Q: The target is a lipocalin-like domain-containing protein from Azospirillum: MTAARRCKVLGKWRLTEADQWDRAYLDLVEPAYIRFDEDGRSEMVFGALQADLGCETGVSIIFFDFEGNDEMTSIHGTGTAELAEDESLEVEISIHHGDEILIKAHRW

The starting binder is a nanobody: QLQLVESGGGLVQAGGSLRLSCTASGSVSMMGWFRQGPGKEREFVAYIDVSNGKTYYADSVKGRFTISRDNAKNTLYLQMNSLKSEDTAVYYCAAFDENEFPSYVWGKGTRVTVSS

Computed backbone of the complex, before any changes:
Amino acid sequence: MTAARRCKVLGKWRLTEADQWDRAYLDLVEPAYIRFDEDGRSEMVFGALQADLGCETGVSIIFFDFEGNDEMTSIHGTGTAELAEDESLEVEISIHHGDEILIKAHRW
Amino acid sequence: QLQLVESGGGLVQAGGSLRLSCTASGSVSMMGWFRQGPGKEREFVAYIDVSNGKTYYADSVKGRFTISRDNAKNTLYLQMNSLKSEDTAVYYCAAFDENEFPSYVWGKGTRVTVSS
């Protein structure tokens, strides 16, 4: 495997803990996740939020922007997803004119 | 549309240093550097989150490169020390425009050549 050439963050991740929400809210509509695809069809779902992502990748980190909806409200912003030493994922989401949210995820 | 203007590239001997600059024409939420070496895919180098100052580095450059920002000039810097031939690349400034989606914008790049 050529780890230096391939982003280790690609794939689907279960969002399990957030600094502002409990598990019940994260999974309000469906089990919360973020999915990073090589083909640029990356997406995330948590709470009532659904969004498409545009990503730029490093080996162990992804920088992304997003656009989607929180219930009936259009939202957009940016974020990072960084692989931790314990192989969990640390996700930081910054909603434009809104909150910053720190989320911990595990590969799913 | 947000514009990014890079400068500071050039020819340098291995072990030497260069400082790259990138000036943004508008508000950004994150800024950073990618590079593309000969025959290689573009790869992440360093990024800074403008809102909180948190920095991110590729493993290949940690300890040698330092990213910083002058908020008054809306300018990003990359200090590159202990340069190696493997650092030879076109370096691109990139940023997320705070007010647009898709928000990602690239500069046109500045060439760095590290000779042995």

How does it sit on the target?

A: Every structure and outcome here is predicted, and none is measured. Numbering runs sequentially along each chain, without an antibody scheme.

The binder lies across the target's strands. Its Met30, Phe44, Tyr47, Tyr56 and Phe96 gather around target Phe63, while its Phe34, Tyr104 and Trp106 meet target Glu56. Binder Phe101 covers target Asp65, Phe66 and Glu67, and binder Ser103 hydrogen-bonds to that aspartate. Binder Asp49 lies near the like-charged target Glu92.

Q: Give a verdict on binder mutations p.Tyr56Leu/p.Phe101Tyr: tighter, looser or the same?

A: Much looser than the start, by prediction. Binder Tyr56 originally rests on target Ile61, Phe63 and Glu82. The variant has no reliable pose, so what either replacement does is unclear. The start remains the reference, the best design so far, on which each variant is built.

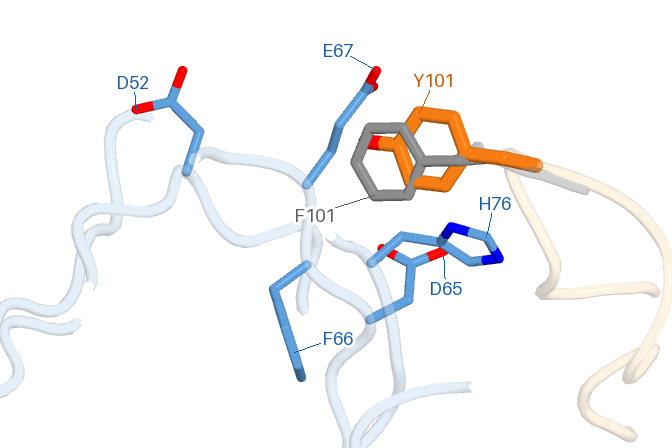
Binder p.Phe101Tyr, old side chain gray and new orange, with target Asp65, Phe66 and Glu67 in blue. Here and below, any dashes link polar atoms that lie close in one sampled model; some don't hold up in repeat predictions, and the text doesn't count them.

Q: What does p.Ser29Arg/p.Phe96Leu do to the interaction?

A: Nothing notable is predicted, and the reference stays. Binder Ser29 only grazes target Thr78, whereas arginine hydrogen-bonds to target Ser94 and forms a salt bridge with Glu100. Binder Leu96 keeps target Thr78 but gives up the ring's packing on Phe63, Phe64 and Asp65. Gains and losses may cancel.

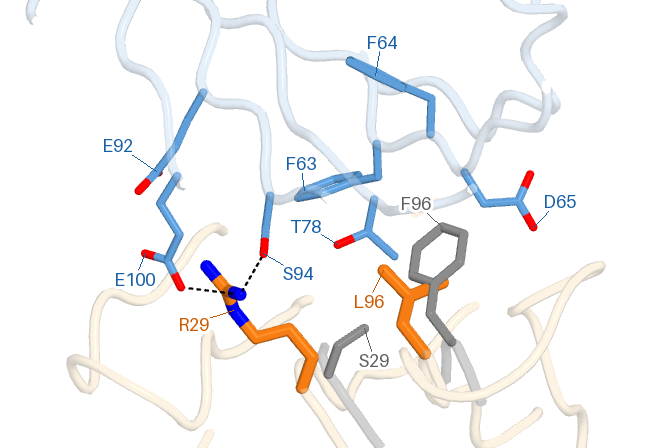
Binder p.Ser29Arg/p.Phe96Leu with target Phe63, Thr78, Ser94 and Glu100.

Q: What does p.Asn52Arg/p.Phe101Arg do to affinity?

A: Computed affinity holds steady, so neither is kept. Binder Arg52 turns a marginal contact with target Glu92 into a salt bridge. Binder Arg101 pairs with target Asp65 and Glu67 but packs less broadly than phenylalanine, which may offset the charge attraction.

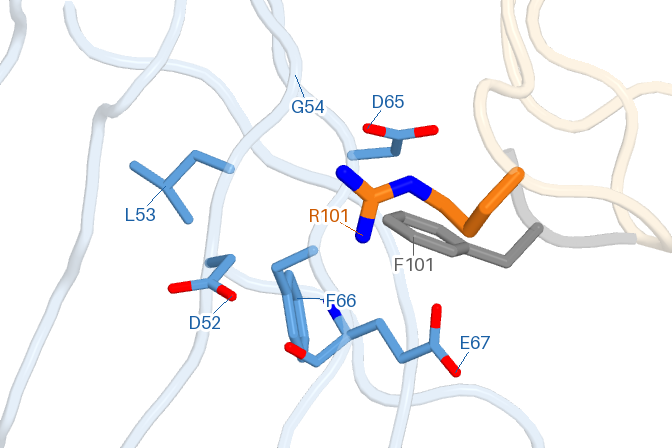
Binder p.Phe101Arg with target Asp65, Phe66 and Glu67.

Q: Is p.Phe96Tyr/p.Pro102His worth synthesizing for tighter binding?

A: No, it is predicted to bind worse. In the reference, binder Phe96 lies on target Phe63, Phe64, Asp65 and Thr78, and binder Pro102 brushes Asp65. The variant's placement is uncertain, so contacts cannot assign blame.

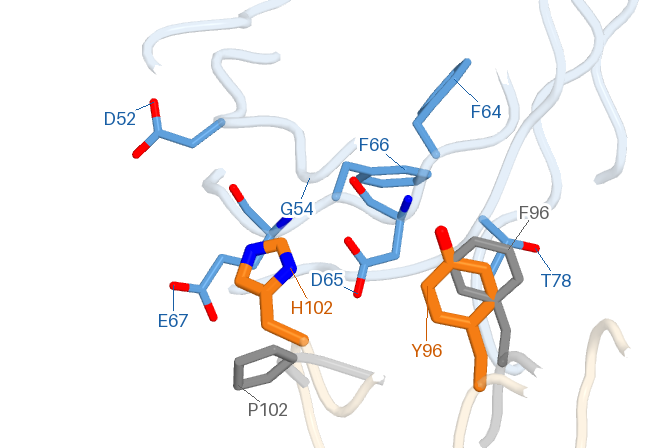
Binder p.Phe96Tyr/p.Pro102His with target Phe64, Asp65 and Thr78.

Q: Would binding be better or worse after p.Phe96Met/p.Ser103Tyr?

A: Far worse, the prediction says. The binder loses a ring against target Phe63 and the small hydroxyl side chain bonded to target Asp65. Lost packing or crowding could matter, but no dependable pose shows either.

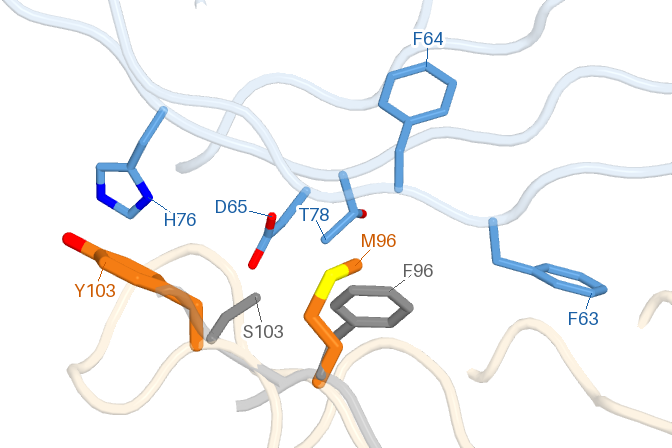
Binder p.Phe96Met/p.Ser103Tyr laid onto the reference pose, with target Phe63, Asp65 and Thr78.

Q: Is binding increased, decreased or unchanged by p.Asn99Gly/p.Phe101Leu?

A: Greatly decreased, as modelled. Binder Asn99 hardly reaches target His96, while binder Phe101 spans target Asp65 to Glu67. Glycine may loosen the loop and leucine may cover less surface, though the variant cannot be placed reliably.

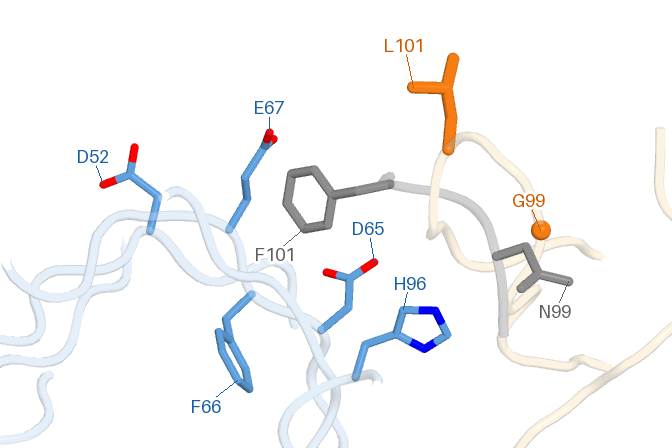
Binder p.Asn99Gly/p.Phe101Leu laid onto the reference pose, with target Asp65, Phe66, Glu67 and His96.

Q: Tighter, looser or the same with p.Asp49Tyr/p.Asp97Pro?

A: Looser, by prediction. The like charge near target Glu92 disappears, and binder Asp97 has no stable target contact to lose. Proline might distort the loop, but without a trustworthy pose the cause stays open.

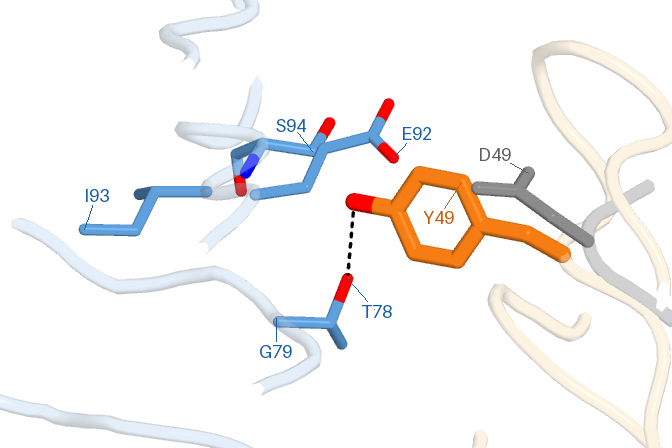
Binder p.Asp49Tyr with target Thr78, Glu92 and Ser94.

Q: Say what p.Asp49Arg/p.Phe96Tyr does to the interaction.

A: It greatly tightens the predicted interaction, and this variant becomes the reference. Binder Arg49 replaces likely repulsion from target Glu92 with packing and a salt bridge, and hydrogen-bonds to target Thr80. Binder Tyr96 retains the ring's packing and adds a hydrogen bond to the backbone of target Phe63. Charge reversal is a plausible reason, although the mutations arrive together.

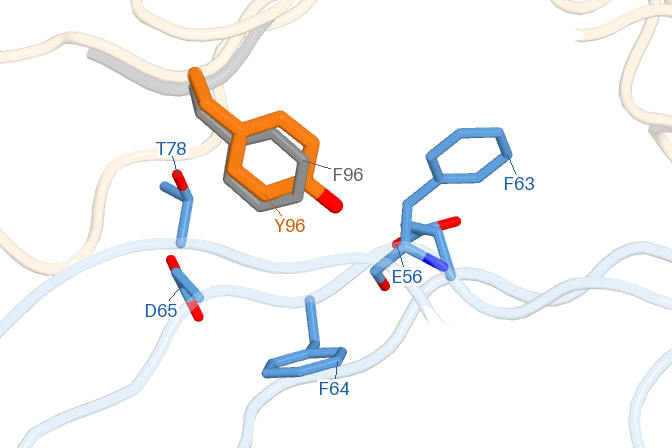
Binder p.Phe96Tyr with target Phe63, Phe64, Asp65 and Thr78.

Q: How does p.Ser29Ala/p.Tyr96Trp affect affinity?

A: It lowers computed affinity sharply. Binder Ser29 hydrogen-bonds to target Thr78 in this reference, and alanine can only pack there. Binder Trp96 reaches target Glu56 but loses Phe64 and the bond to Phe63's backbone, suggesting that the larger ring fits less well.

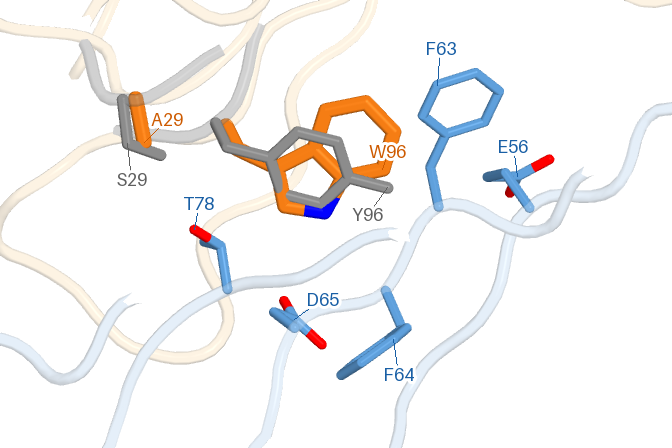
Binder p.Ser29Ala/p.Tyr96Trp with target Glu56, Phe63 and Thr78.

Q: Is p.Tyr96Val/p.Asn99Pro worth making?

A: No, expect much weaker binding. Valine is probably too short to replace the binder's ring against target Phe63 and Phe64. Proline constrains a position that only skims target His76 and His96. No convincing pose emerges to test either idea.

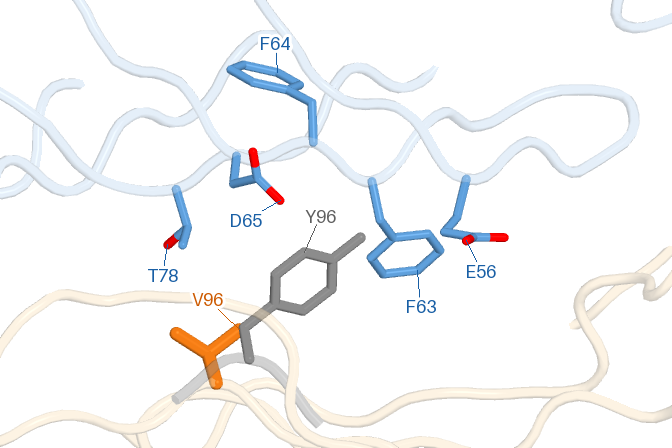
Binder p.Tyr96Val with target Phe63, Phe64 and Thr78.

Q: Better or worse after p.Glu98Tyr/p.Ser103Lys?

A: Much worse, as predicted. Binder Glu98 and Ser103 make backbone hydrogen bonds to target His96 and Asp65, respectively. Lysine might seem suited to an aspartate, but the variant's pose is unresolved, leaving the loss unexplained.

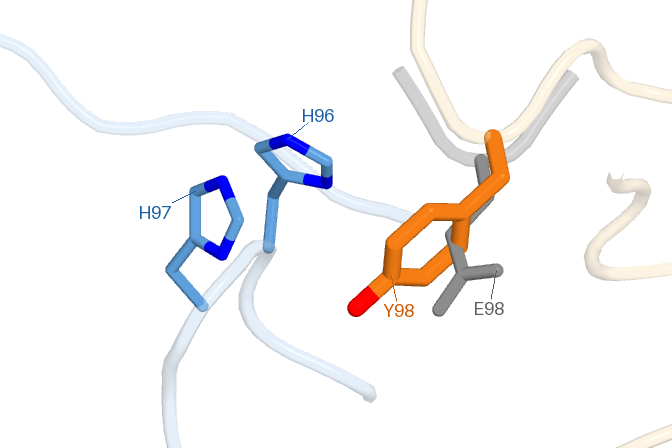
Binder p.Glu98Tyr with target His96 and His97.

Q: Classify the effect of p.Tyr56Leu/p.Asn99Gln on binding.

A: Modelled binding is strongly decreased. Binder Tyr56 lies against target Ile61, Phe63 and Glu82 and hydrogen-bonds to Thr80, while binder Asn99 is peripheral. Leucine lacks both ring and hydroxyl, a possible cause, though the new contacts are uncertain.

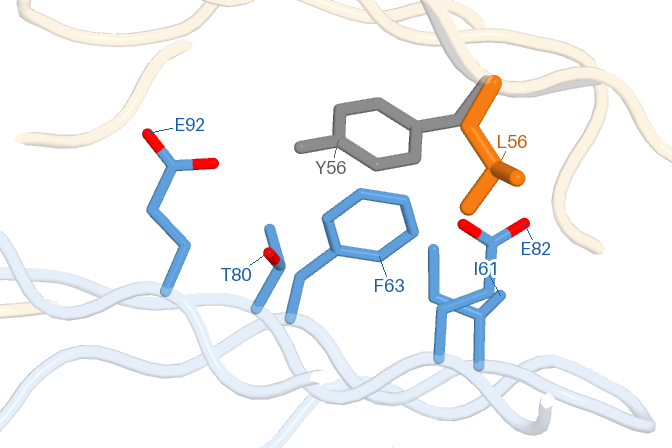
Binder p.Tyr56Leu laid onto the reference pose, with target Ile61, Phe63, Thr80 and Glu82.

Q: What is the verdict on p.Tyr96Phe/p.Ser103Gly?

A: About the same predicted binding, so the reference stands. Binder Phe96 loses the hydrogen bond to target Phe63 but still packs there. Binder Gly103 gives up serine's packing on target Asp65 yet keeps the backbone bond. Neither hydroxyl appears essential.

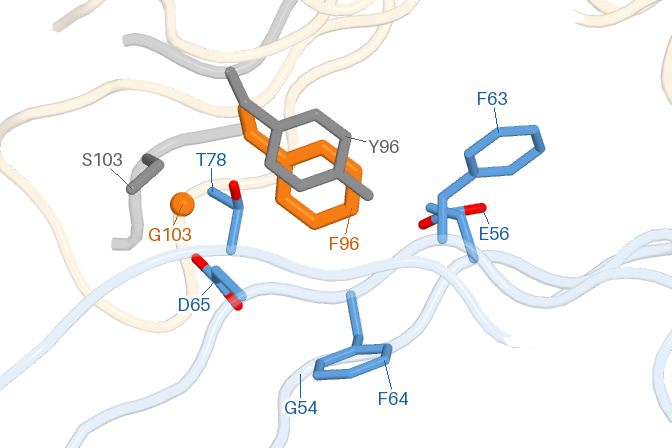
Binder p.Tyr96Phe/p.Ser103Gly with target Phe63, Phe64 and Asp65.

Q: What happens to the interaction with p.Ser29Lys/p.Phe101Trp?

A: It is predicted to loosen. Binder position 29 switches its hydrogen bond from target Thr78 to Ser94. Binder Trp101 preserves the packing and adds a bond to target Phe66's backbone. Elsewhere, binder Asn52 loses its bond to target Glu92, so wider shifts may outweigh the gain.

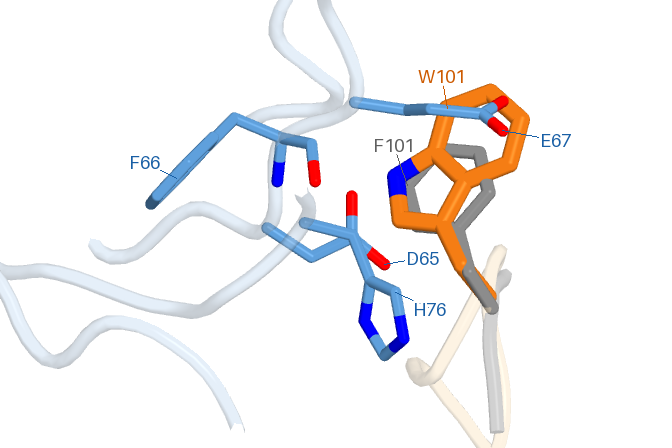
Binder p.Phe101Trp with target Asp65, Phe66, Glu67 and His76.

Q: What does p.Tyr47Leu/p.Tyr104Ile do to affinity?

A: It raises computed affinity, and both mutations join the reference. Binder Leu47 still meets target Phe63, and binder Ile104 still meets target Glu56 while adding a backbone hydrogen bond to Asp65. Binder Arg49 gains a bond to target Glu92's backbone as binder Tyr96 loses its bond to Phe63. Smaller side chains may let the surfaces settle closer.

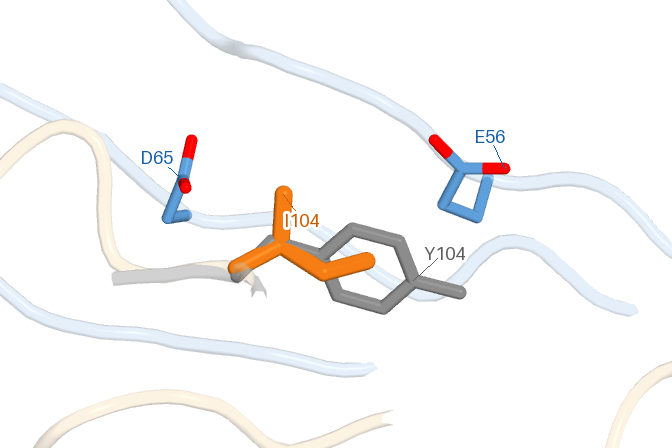
Binder p.Tyr104Ile with target Glu56 and Asp65.

Q: Would p.Met30Leu/p.Arg49Phe be worth synthesizing?

A: No, it is expected to bind far worse. Binder Met30 rests on target Phe63 and Thr80, whereas leucine scarcely reaches the surface. Binder Phe49 packs against target Gly79, Thr80, Glu92 and Ser94 but cannot supply arginine's salt bridge or hydrogen bonds.

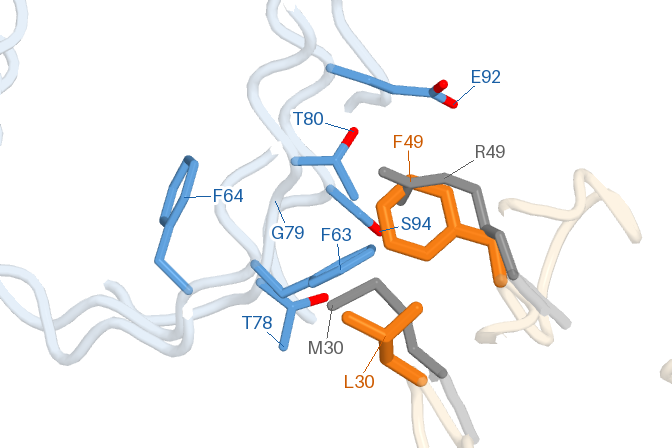
Binder p.Met30Leu/p.Arg49Phe with target Phe63, Thr80 and Glu92.

Q: Would the binder do better or worse with p.Met30Ser/p.Tyr96Leu?

A: Far worse, by prediction. Both mutations shrink side chains that lie against target Phe63. That could hollow out the hydrophobic cluster, although no reliable pose confirms it.

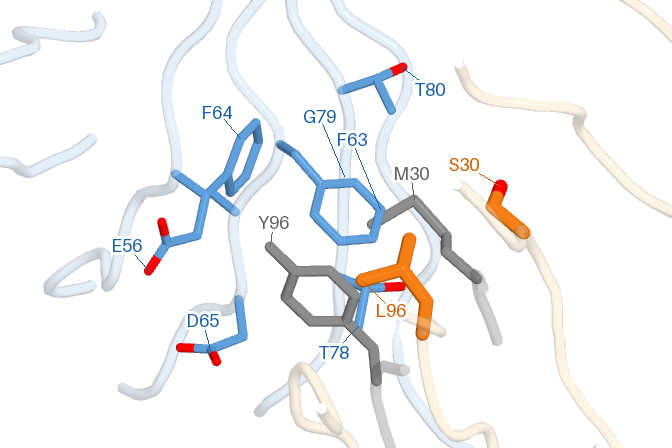
Binder p.Met30Ser/p.Tyr96Leu with target Phe63, Thr78 and Thr80.

Q: Increased, decreased or unchanged with p.Lys54Tyr/p.Glu98Thr?

A: Predicted binding is greatly decreased. Binder Lys54's salt bridge to target Glu90 gives way to a tyrosine that just brushes target Glu92. Binder Thr98 retains the backbone bond to target His96, but binder Ser103 and Ile104 lose theirs to target Asp65. Either loss could contribute.

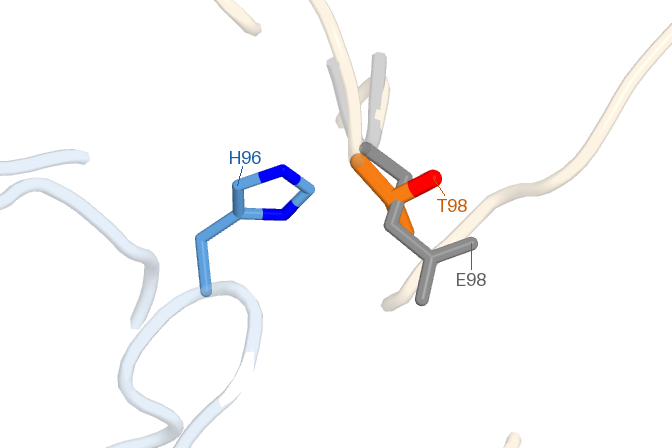
Binder p.Glu98Thr with target His96.

Q: Give a verdict on p.Met30Leu/p.Arg49Trp.

A: About the same, as modelled, so neither is adopted. Binder Leu30 keeps target Thr80 but loses Phe63. Binder Trp49 forgoes the salt bridge, spreads over target Thr78 to Thr80, Glu92 and Ser94, and hydrogen-bonds to Thr80. Only position 49 separates this from the Leu30/Phe49 variant, so tryptophan's broader ring or its hydrogen bond probably makes the difference.

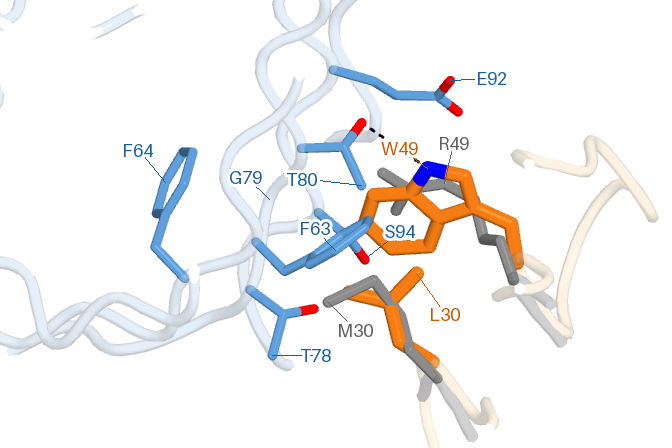
Binder p.Met30Leu/p.Arg49Trp with target Thr78, Thr80, Glu92 and Ser94.

Q: Which design is best overall?

A: The one carrying p.Tyr47Leu/p.Asp49Arg/p.Phe96Tyr/p.Tyr104Ile, predicted to bind far better than the start through a confidently modelled interface: QLQLVESGGGLVQAGGSLRLSCTASGSVSMMGWFRQGPGKEREFVALIRVSNGKTYYADSVKGRFTISRDNAKNTLYLQMNSLKSEDTAVYYCAAYDENEFPSIVWGKGTRVTVSS

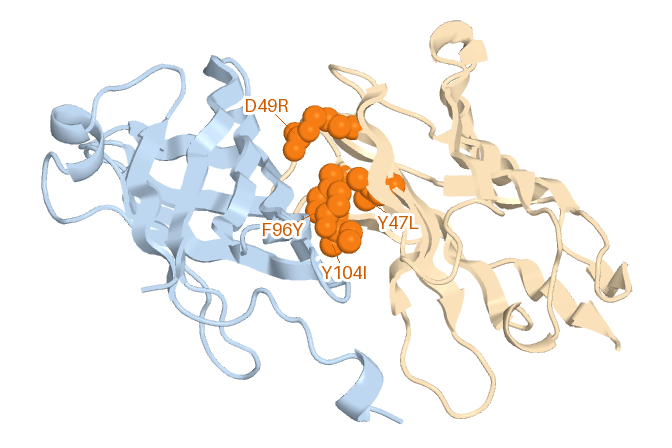
The final complex, with the target pale blue, the binder pale orange and side chains differing from the start as orange spheres.

Q: What does this target want from a binder?

A: The predictions favor hydrophobic packing around target Phe63, with polar partners for the acidic surface nearby. Binder Met30, Phe44, Leu47, Tyr56 and a tyrosine or phenylalanine at 96 supply that packing. At binder 49, arginine complements target Glu92 and bonds to Thr80, and tryptophan is comparable alongside Leu30. The favored binder also keeps Lys54 against target Glu90, Phe101 over target Asp65 to Glu67, and backbone bonds to Asp65 from a small residue at 103 and isoleucine at 104.

The predictions disfavor phenylalanine at binder 49, and variants with leucine at 56, bulky residues at 103, proline at 97 or 99, or valine, methionine or tryptophan at 96. Because mutations come in pairs, most of these cautions are inferences. New salt bridges offer no predicted gain in the variants that also surrender aromatic packing.